Nanobody variants against a bacterial SUI1 domain-containing protein

The target is a bacterial SUI1 domain-containing protein: MSKNKKNRDGVVFSTNPDFEYDYQQDETIATLPPQQQDLRVQLDKKARGGKKVTLITGFVGQDEDLQTLGKTLKNKCGVGGSAKDNEIMIQGDFRDKVMQVLLDLGYKAKKAGG

The starting nanobody, numbered sequentially along its chain, is: QVQLQESGGGLVQPGGSLRLSCAASGFTASKFIDSWVRQAPGEGREWVSSIYGDGSRTYYADSVKGRFTIARDNVKNTLYLLMDSLKSDDTAVYYCARYDFGSDGVTDSWGQGTQVTVSS

Predicted starting complex, target first:
């Protein structure tokens, strides 16, 4: 049974700061707001064949939202990449550009090793 | 594509209360997170609070927890920040922002900001 009836009325009310979650469990982990993420951006030198990739790790949330963030990063960098398993991989060394985009979107992010 | 407009800022005494509003119009996002972010003079932006568009979760910065309440009115498509026990450190321009998780990637939309001044 879907709990996600897409009504535009009343669904988004928060009326009491002390209320708990409805115990109706959604096993899907909620995507944290950008400022609650703690992302790492690093150059992955373990790639076979010597190709450089920029790896973004530490994402907490649903895979769909990870893939959406990955799409933004690929588009801004103008290269290919992938997003799965709470990681985003961008072809090439785009650490600085990725940091710029993430910080501009309000994510907490740090370069690893830097 | 979504247009955001803040209101409700002003001058208030320490210990006072204020309610900010952020009216949203235009594009209707299927999944989004609304946030309040503030910027004091000479400082970077500081995240204050967030709420999912469906109301399922709310988040607060430690500096405002217990004093501020974020809420949405789904019928009016309006985001609120109820601020109590205001302190001089709360003086800032307050922006509302919407983070849209749509087909074109993560995008953000920002209002123009509303000034909150807590007099010393």
């Amino acid at each position: 049974m879907s709990k996600n009836k897409k009504n535009r009325d009343g669904v988004v009310f928060s009326t009491n700061p002390d209320f708990e979650y409805d115990y109706q469990q959604d096993e899907t982990i909620a995507t944290l707001p950008p400022q609650q993420q703690d992302l790492r951006v690093q150059l992955d030198k373990k790639a076979r064949g010597g190709k450089k990739v920029t790896l973004i790790t530490g994402f907490v949330g649903q895979d769909e939202d990870l893939q959406t963030l990955g799409k933004t990063l690929k588009n801004k960098c103008g290269v290919g990449g992938s997003a799965k398993d709470n990681e985003i991989m961008i072809q090439g060394d785009f650490r600085d550009k990725v940091m710029q985009v993430l910080l501009d979107l309000g994510y907490k992010a740090k370069k690893a090793g830097g | 594509q979504v247009q955001l407009q803040e209101s409700g800022g002003g001058l208030v005494q320490p210990g006072g209360s204020l309610r900010l509003s952020c009216a949203a119009s235009g594009f209707t996002a299927s999944k989004f997170i609304d946030s309040w972010v503030r910027q004091a003079p000479g400082e970077g932006r500081e995240w204050v609070s967030s709420i999912y568009g469906d109301g399922s979760r709310t988040y607060y910065a430690d500096s405002v927890k217990g004093r501020f309440t974020i809420a949405r009115d789904n019928v009016k498509n309006t985001l609120y920040l109820l601020m109590d026990s205001l302190k001089s450190d709360d003086t800032a321009v307050y922006y509302c922002a919407r983070y849209d998780f749509g087909s074109d990637g993560v995008t953000d939309s920002w209002g123009q900001g509303t000034q909150v001044t807590v007099s010393s």

None of these binders has been made or assayed, so all structures and binding effects are predictions.

What does S50→V/D54→M do in the nanobody's CDR2? The calculation disfavors it. S50 rests against the target's P33, while D54 only grazes the target's V11. The variant cannot be placed reliably, so crowding of the proline by a branched valine is only a guess.

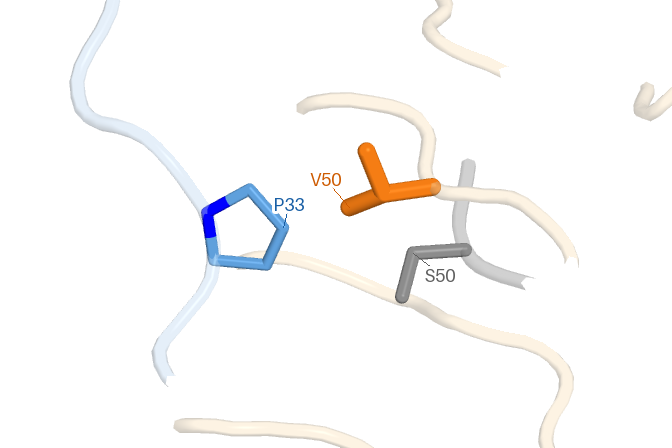
S50→V beside target P33, with the old side chain gray, the new one orange and the target blue. Throughout, dashed lines are the polar contacts of just the one model drawn; the description keeps to bonds found in a majority of the models.

How does S103→D/D104→E/V106→W fare in CDR3? It is also disfavored. In the baseline, V106 lies against the target's helical T68 and L69, and the backbones of S103 and V106 hydrogen-bond to target K71 and T72, respectively. Tryptophan may be too large here, but no dependable pose emerges to show it.

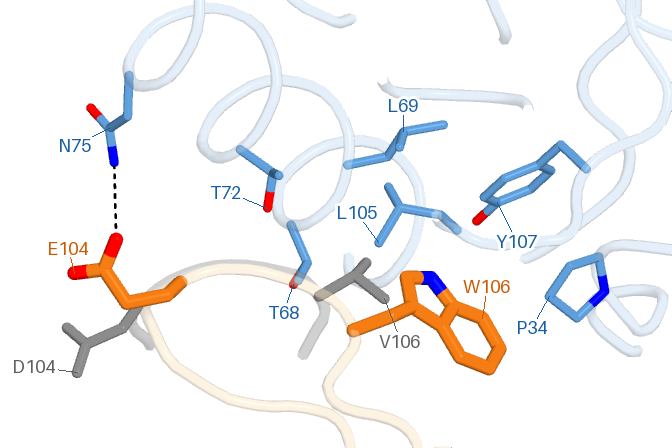
V106→W/D104→E near target T68, L69, T72 and N75.

What about G53→Y/V106→L, in CDR2 and CDR3? The calculation disfavors this pair and leaves its placement uncertain. G53 has no lasting contact with the target. Leucine keeps position 106 hydrophobic but reaches farther than valine, which could spoil the fit against the helix, though the added tyrosine may also matter.

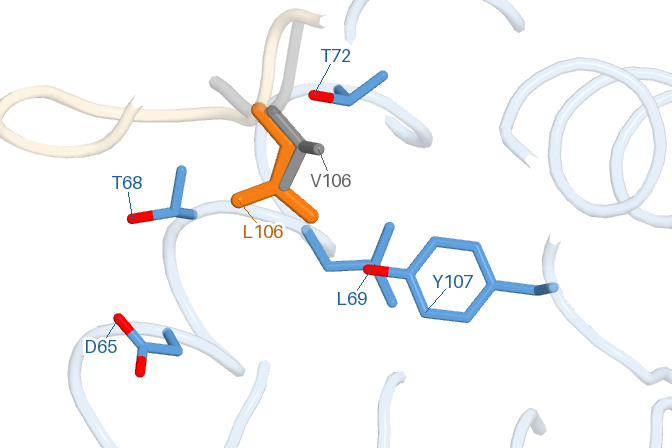
V106→L laid onto the baseline pose, near target T68, L69 and T72.

Does I51→L/V106→K help in the same loops? No, it is disfavored, with no settled pose. I51 only brushes the target's V12. The likelier cost is at 106, where a long, charged lysine replaces a compact side chain beside the target's nonpolar L69.

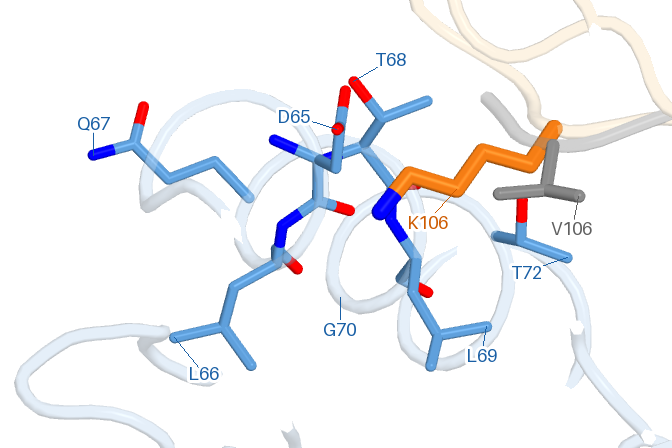
V106→K overlaid on the baseline pose, near target D65, T68, L69 and T72.

What happens with G53→A/D108→R, in CDR2 and CDR3? The calculation is about indifferent, so the starting design remains the baseline. Alanine, like glycine, finds no steady partner. The pose shifts, and R108 keeps the contact with target L105 while adding a hydrogen bond to the backbone of target D104. An extra bond need not bring a net gain.

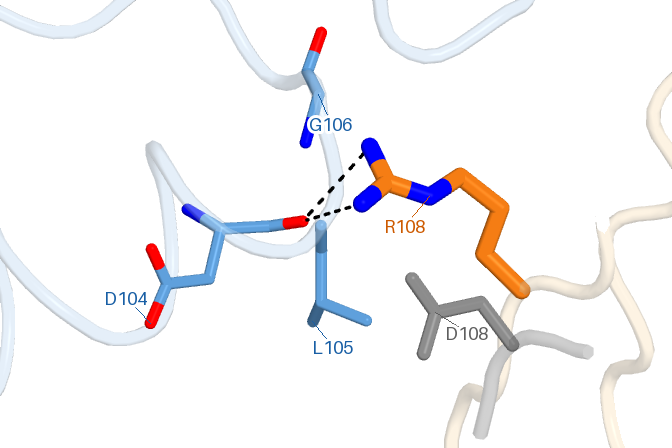
D108→R beside target D104, L105 and G106.

How does CDR2 respond to S50→F/Y52→S? The design is disfavored and has no trustworthy pose. Y52 lies against the target's A30 and hydrogen-bonds to the backbone of target T31. Serine probably cannot reach as far, while phenylalanine at 50 may crowd the target's P33.

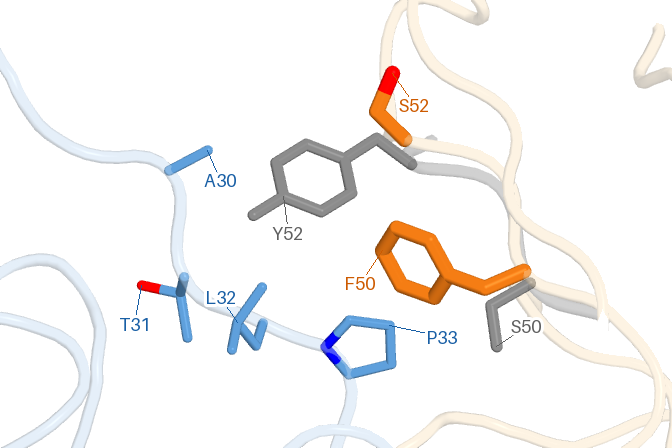
S50→F/Y52→S laid onto the baseline pose, along target A30 to P33.

What comes of K31→R/D104→A/D108→L, in CDR1 and CDR3? The calculation favors it, and it becomes the baseline. The pose shifts, yet these positions keep their partners. R31, like lysine, hydrogen-bonds to target Q62 and forms a salt bridge with target D65, and A104 still only skims target K71 and N75. L108 offers the target's L105 a hydrophobic neighbor in place of a charge. That is a plausible benefit, although no substitution is tested alone.

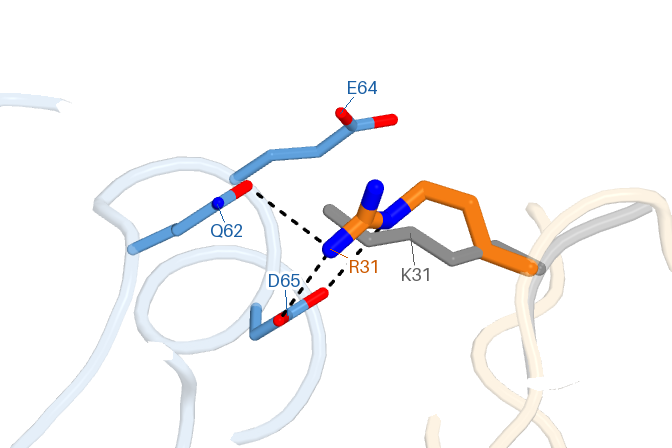
K31→R near target Q62, E64 and D65, with the old binder laid onto the new pose.

Where does R57→Q/A104→Y/L108→D lead, in CDR2 and CDR3? It is strongly disfavored, and its placement is unresolved. R57 sits against the target's A30, which the shorter glutamine may miss. The design also returns a charge to the position facing target L105 and adds bulk at the interface's edge.

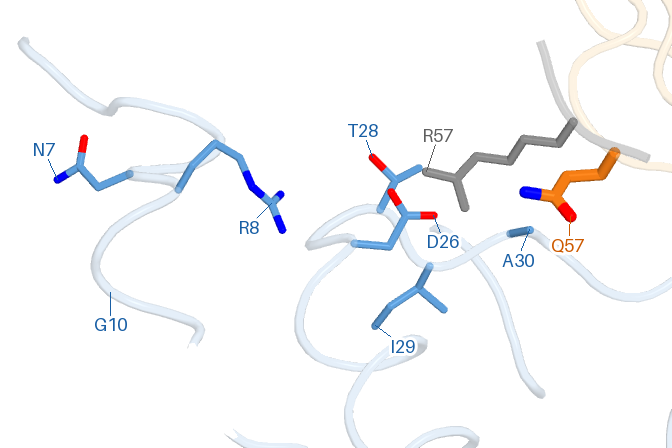
R57→Q with target D26, T28, I29 and A30.

And R31→D/Y99→H/F101→L, in CDR1 and CDR3? The calculation strongly disfavors it and finds no reliable pose. In the baseline, Y99 touches target P34 and hydrogen-bonds to target Q35, while F101 covers target D65 and T68. Both could be disturbed, but the charge reversal is an obvious suspect, since aspartate at 31 would be expected to repel the target's D65.

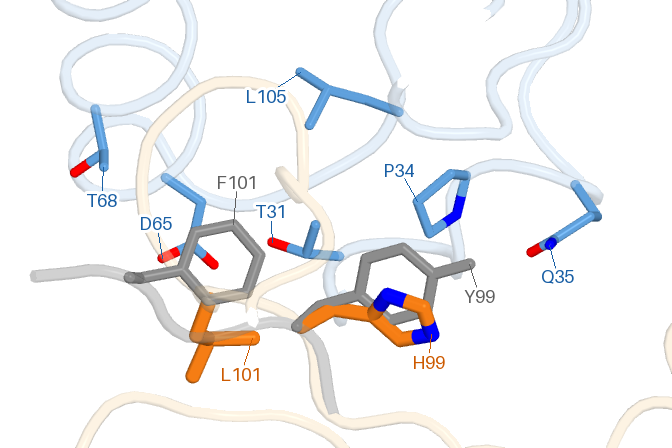
Y99→H/F101→L overlaid on the baseline pose, near target P34, Q35, D65 and T68.

What is the effect of R31→F/S35→K/Y59→F, in CDR1 and CDR2? This too is strongly disfavored, with no clear placement. Phenylalanine cannot form R31's salt bridge, and lysine may not fit where S35 just reaches target P33. Position 59 retains the ring that meets target A30 and L32, so it seems the mildest change.

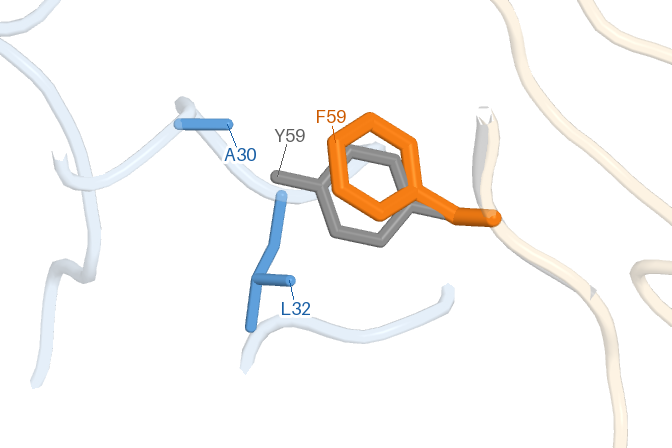
Y59→F laid onto the baseline pose, beside target A30 and L32.

Can arginine stand in for tyrosine in CDR2 and CDR3, as Y52→R/Y99→R? The calculation strongly disfavors the exchange. The tyrosines hydrogen-bond to the target's T31 backbone and Q35, and Y99 also leans on target P34. Flexible, charged chains may suit this surface less well than rings, but the new contacts cannot be established.

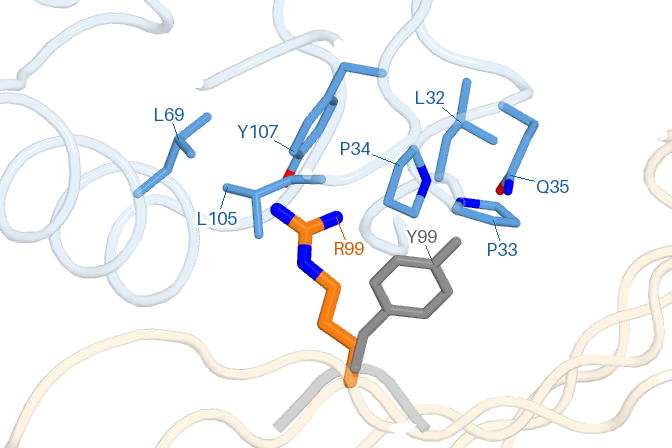
Y99→R overlaid on the baseline pose, near target P34, Q35, L105 and Y107.

How does S35→D/S50→R/L108→D do, with a substitution in each CDR? It is strongly disfavored and lacks a credible pose. Both serines lie near the target's P33, and L108 meets the target's L105. Each substitution would thus put a charge beside a nonpolar side chain, a likely mismatch.

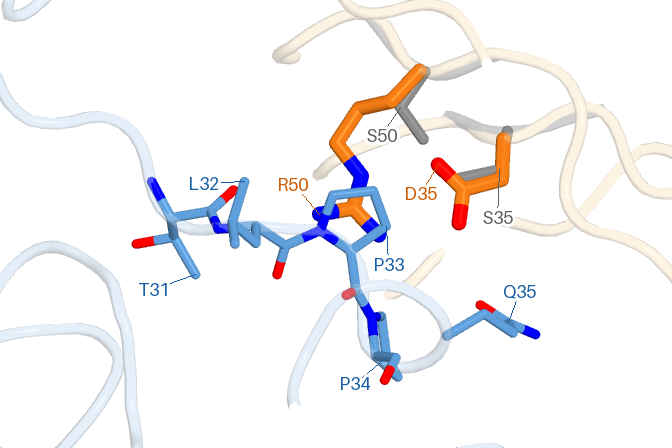
S50→R/S35→D laid onto the baseline pose, along target T31 to Q35.

What does F101→N/A104→D do in CDR3? It is strongly favored by the calculation and is carried forward as the baseline. N101 keeps the contact with target D65 but loses target T68, and the binder's D104 remains at the fringe of target K71 and N75. The pose shifts, and V106 now also packs against target T72. This repositioning, or attraction between the aspartate and target K71, may contribute, but the contacts do not explain so large a gain.

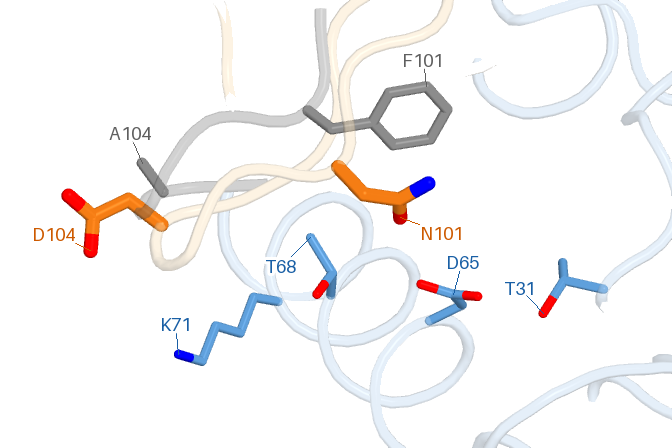
F101→N/A104→D near target D65, T68 and K71.

How does the same loop take N101→W/S103→D/V106→L? The calculation disfavors it. W101 reaches target T68 as well as D65, and D103 keeps the backbone bond to target K71. L106 retains its backbone bond but trades packing against target T68, L69, T72 and L105 for target Y107. In the shifted pose, I33 leaves target P33, and Y99 leaves target Y107 to bond with the target's Q35 and L105 backbone. Losing valine's close fit is a reasonable explanation, consistent with the earlier leucine design.

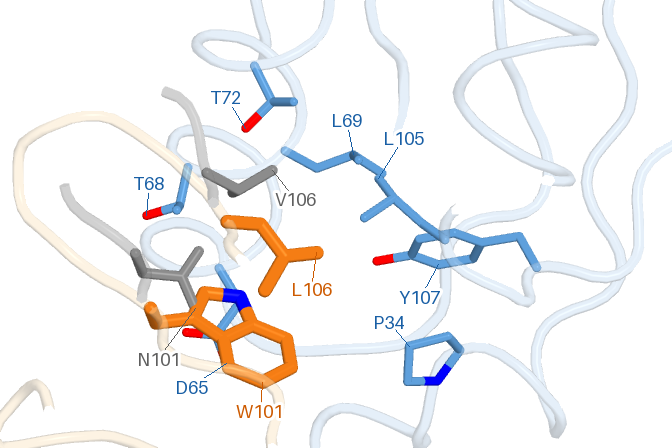
V106→L/N101→W among target D65, T68, L69, T72 and Y107.

What follows from Y52→T/Y99→H/N101→F, in CDR2 and CDR3? The design is favored and becomes the baseline. T52 gives up the contacts with target A30 and T31. H99 stays against target P34 and exchanges tyrosine's contacts with target L105 and Y107 for a hydrogen bond to the L105 backbone. F101 regains target T68, while V106 stops packing against target T72. The gains at 99 and 101 may outweigh the losses, but their shares cannot be separated.

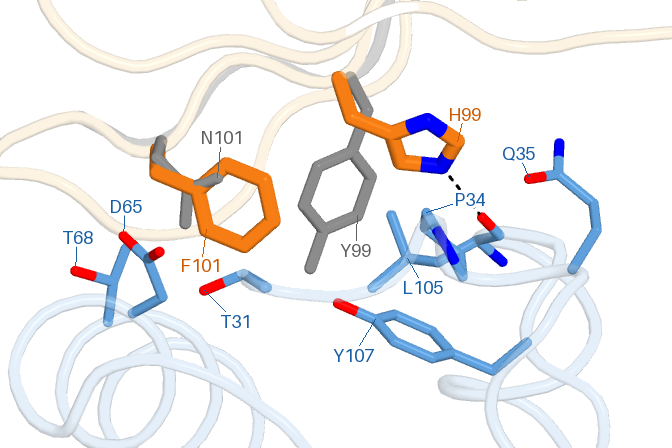
Y99→H/N101→F near target P34, D65, T68 and L105.

What about R31→G/Y59→K/G102→N, spread across the CDRs? The calculation strongly disfavors it. K59 preserves the packing against target L32 and P33, and N102, like glycine, hardly meets target T68. G31, however, loses both the hydrogen bond to target Q62 and the salt bridge to target D65, making it the likeliest cause.

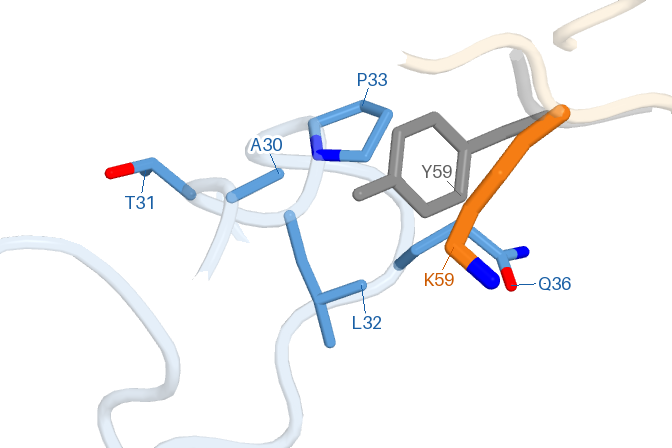
Y59→K beside target L32 and P33.

Does G102→H/V106→H/L108→Y improve CDR3? No, it is strongly disfavored. H102 stays marginal. H106 keeps valine's contacts and adds hydrogen bonds to target T68 and Y107 and to the backbone of target D65 and L69. Y108 keeps target L105, touches target G106 and bonds to target Q35. Meanwhile H99 gains target Y107 but loses its bond to target L105, and F101 loses target T68. The contacts alone do not explain the drop, though burying a polar histidine may cost more than its bonds repay.

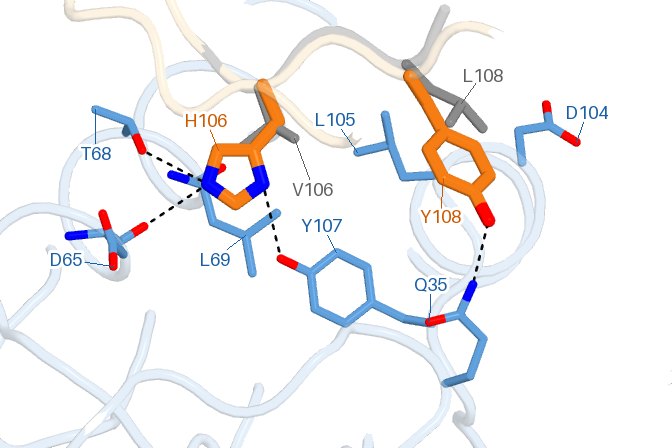
V106→H/L108→Y among target Q35, D65, T68, L69, L105 and Y107.

How does F101→H/S103→Q fare in that loop? It is strongly disfavored by the calculation. H101 loses the packing against target D65 and T68, and Q103 loses the backbone bond to target K71. The pose shifts, separating Y59 from target L32 and V106 from target L105. Side-chain changes can apparently undo even a backbone bond by moving the loop.

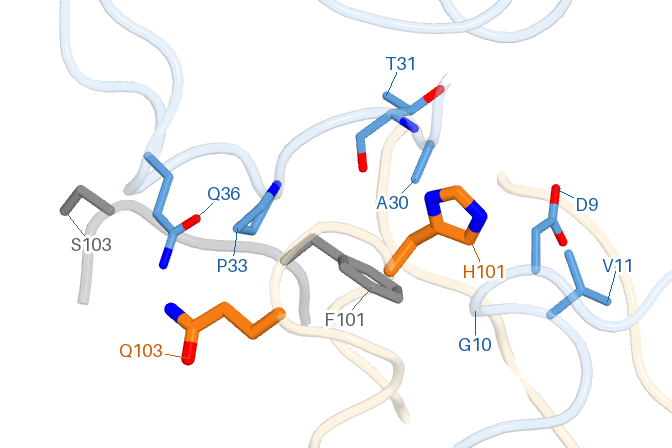
F101→H/S103→Q with target V11, A30, T31 and P33, the old binder laid onto the new pose.

What happens with R57→Y/F101→L/G102→N, in CDR2 and CDR3? The calculation strongly disfavors it and gives no dependable pose. The substitutions alter the residues facing target A30, D65 and T68 and remove a glycine that may help CDR3 turn. Which matters most is unclear.

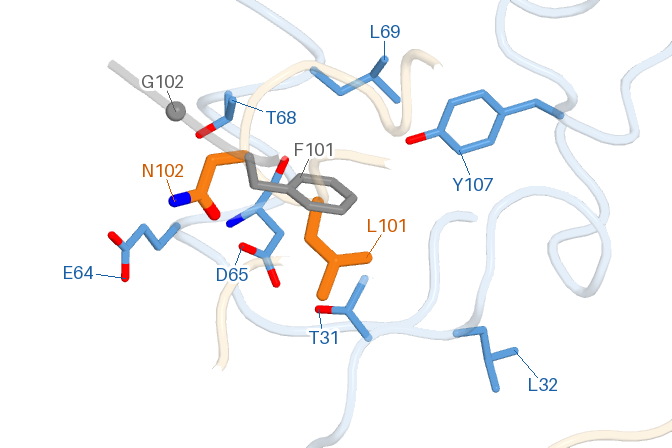
F101→L/G102→N overlaid on the baseline pose, near target E64, D65, T68 and L69.

The best design overall, strongly favored over the start by the calculation, carries K31→R/Y52→T/Y99→H/D108→L: QVQLQESGGGLVQPGGSLRLSCAASGFTASRFIDSWVRQAPGEGREWVSSITGDGSRTYYADSVKGRFTIARDNVKNTLYLLMDSLKSDDTAVYYCARHDFGSDGVTLSWGQGTQVTVSS

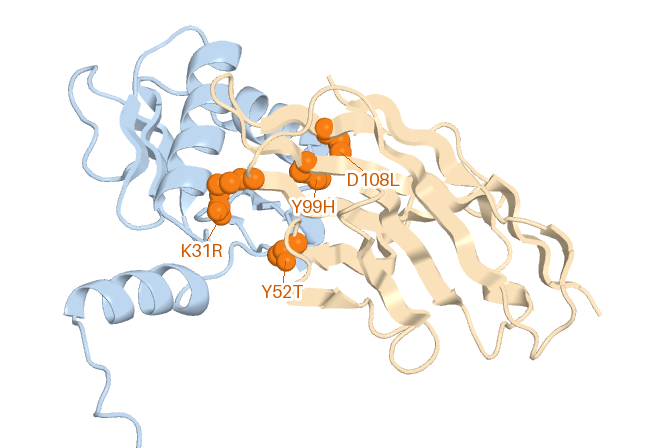
The whole final complex, with the target pale blue, the binder pale orange and the side chains that differ from the start as orange spheres.

Against this target, the predictions favor a positive side chain at binder position 31, paired with target Q62 and D65, and a compact valine at 106 against target T68, L69 and L105. Every design that removes that charge or that valine is disfavored, although always alongside other substitutions. They also favor a CDR3 shape that keeps the backbone bonds from 103 and 106 to target K71 and T72.

The favored designs place leucine at 108 against target L105, and tyrosine or histidine at 99 against target P34. Position 101 meets target D65 with phenylalanine or asparagine, depending on the accompanying residues. The binder's I33, W47, a small S50, R57 and Y59 line the target stretch from A30 to Q36, whereas tyrosine at 52 can be dispensable. The predictions argue against bulk at 50 or 106, against losing the glycine at 102, and against judging a design by its added hydrogen bonds alone.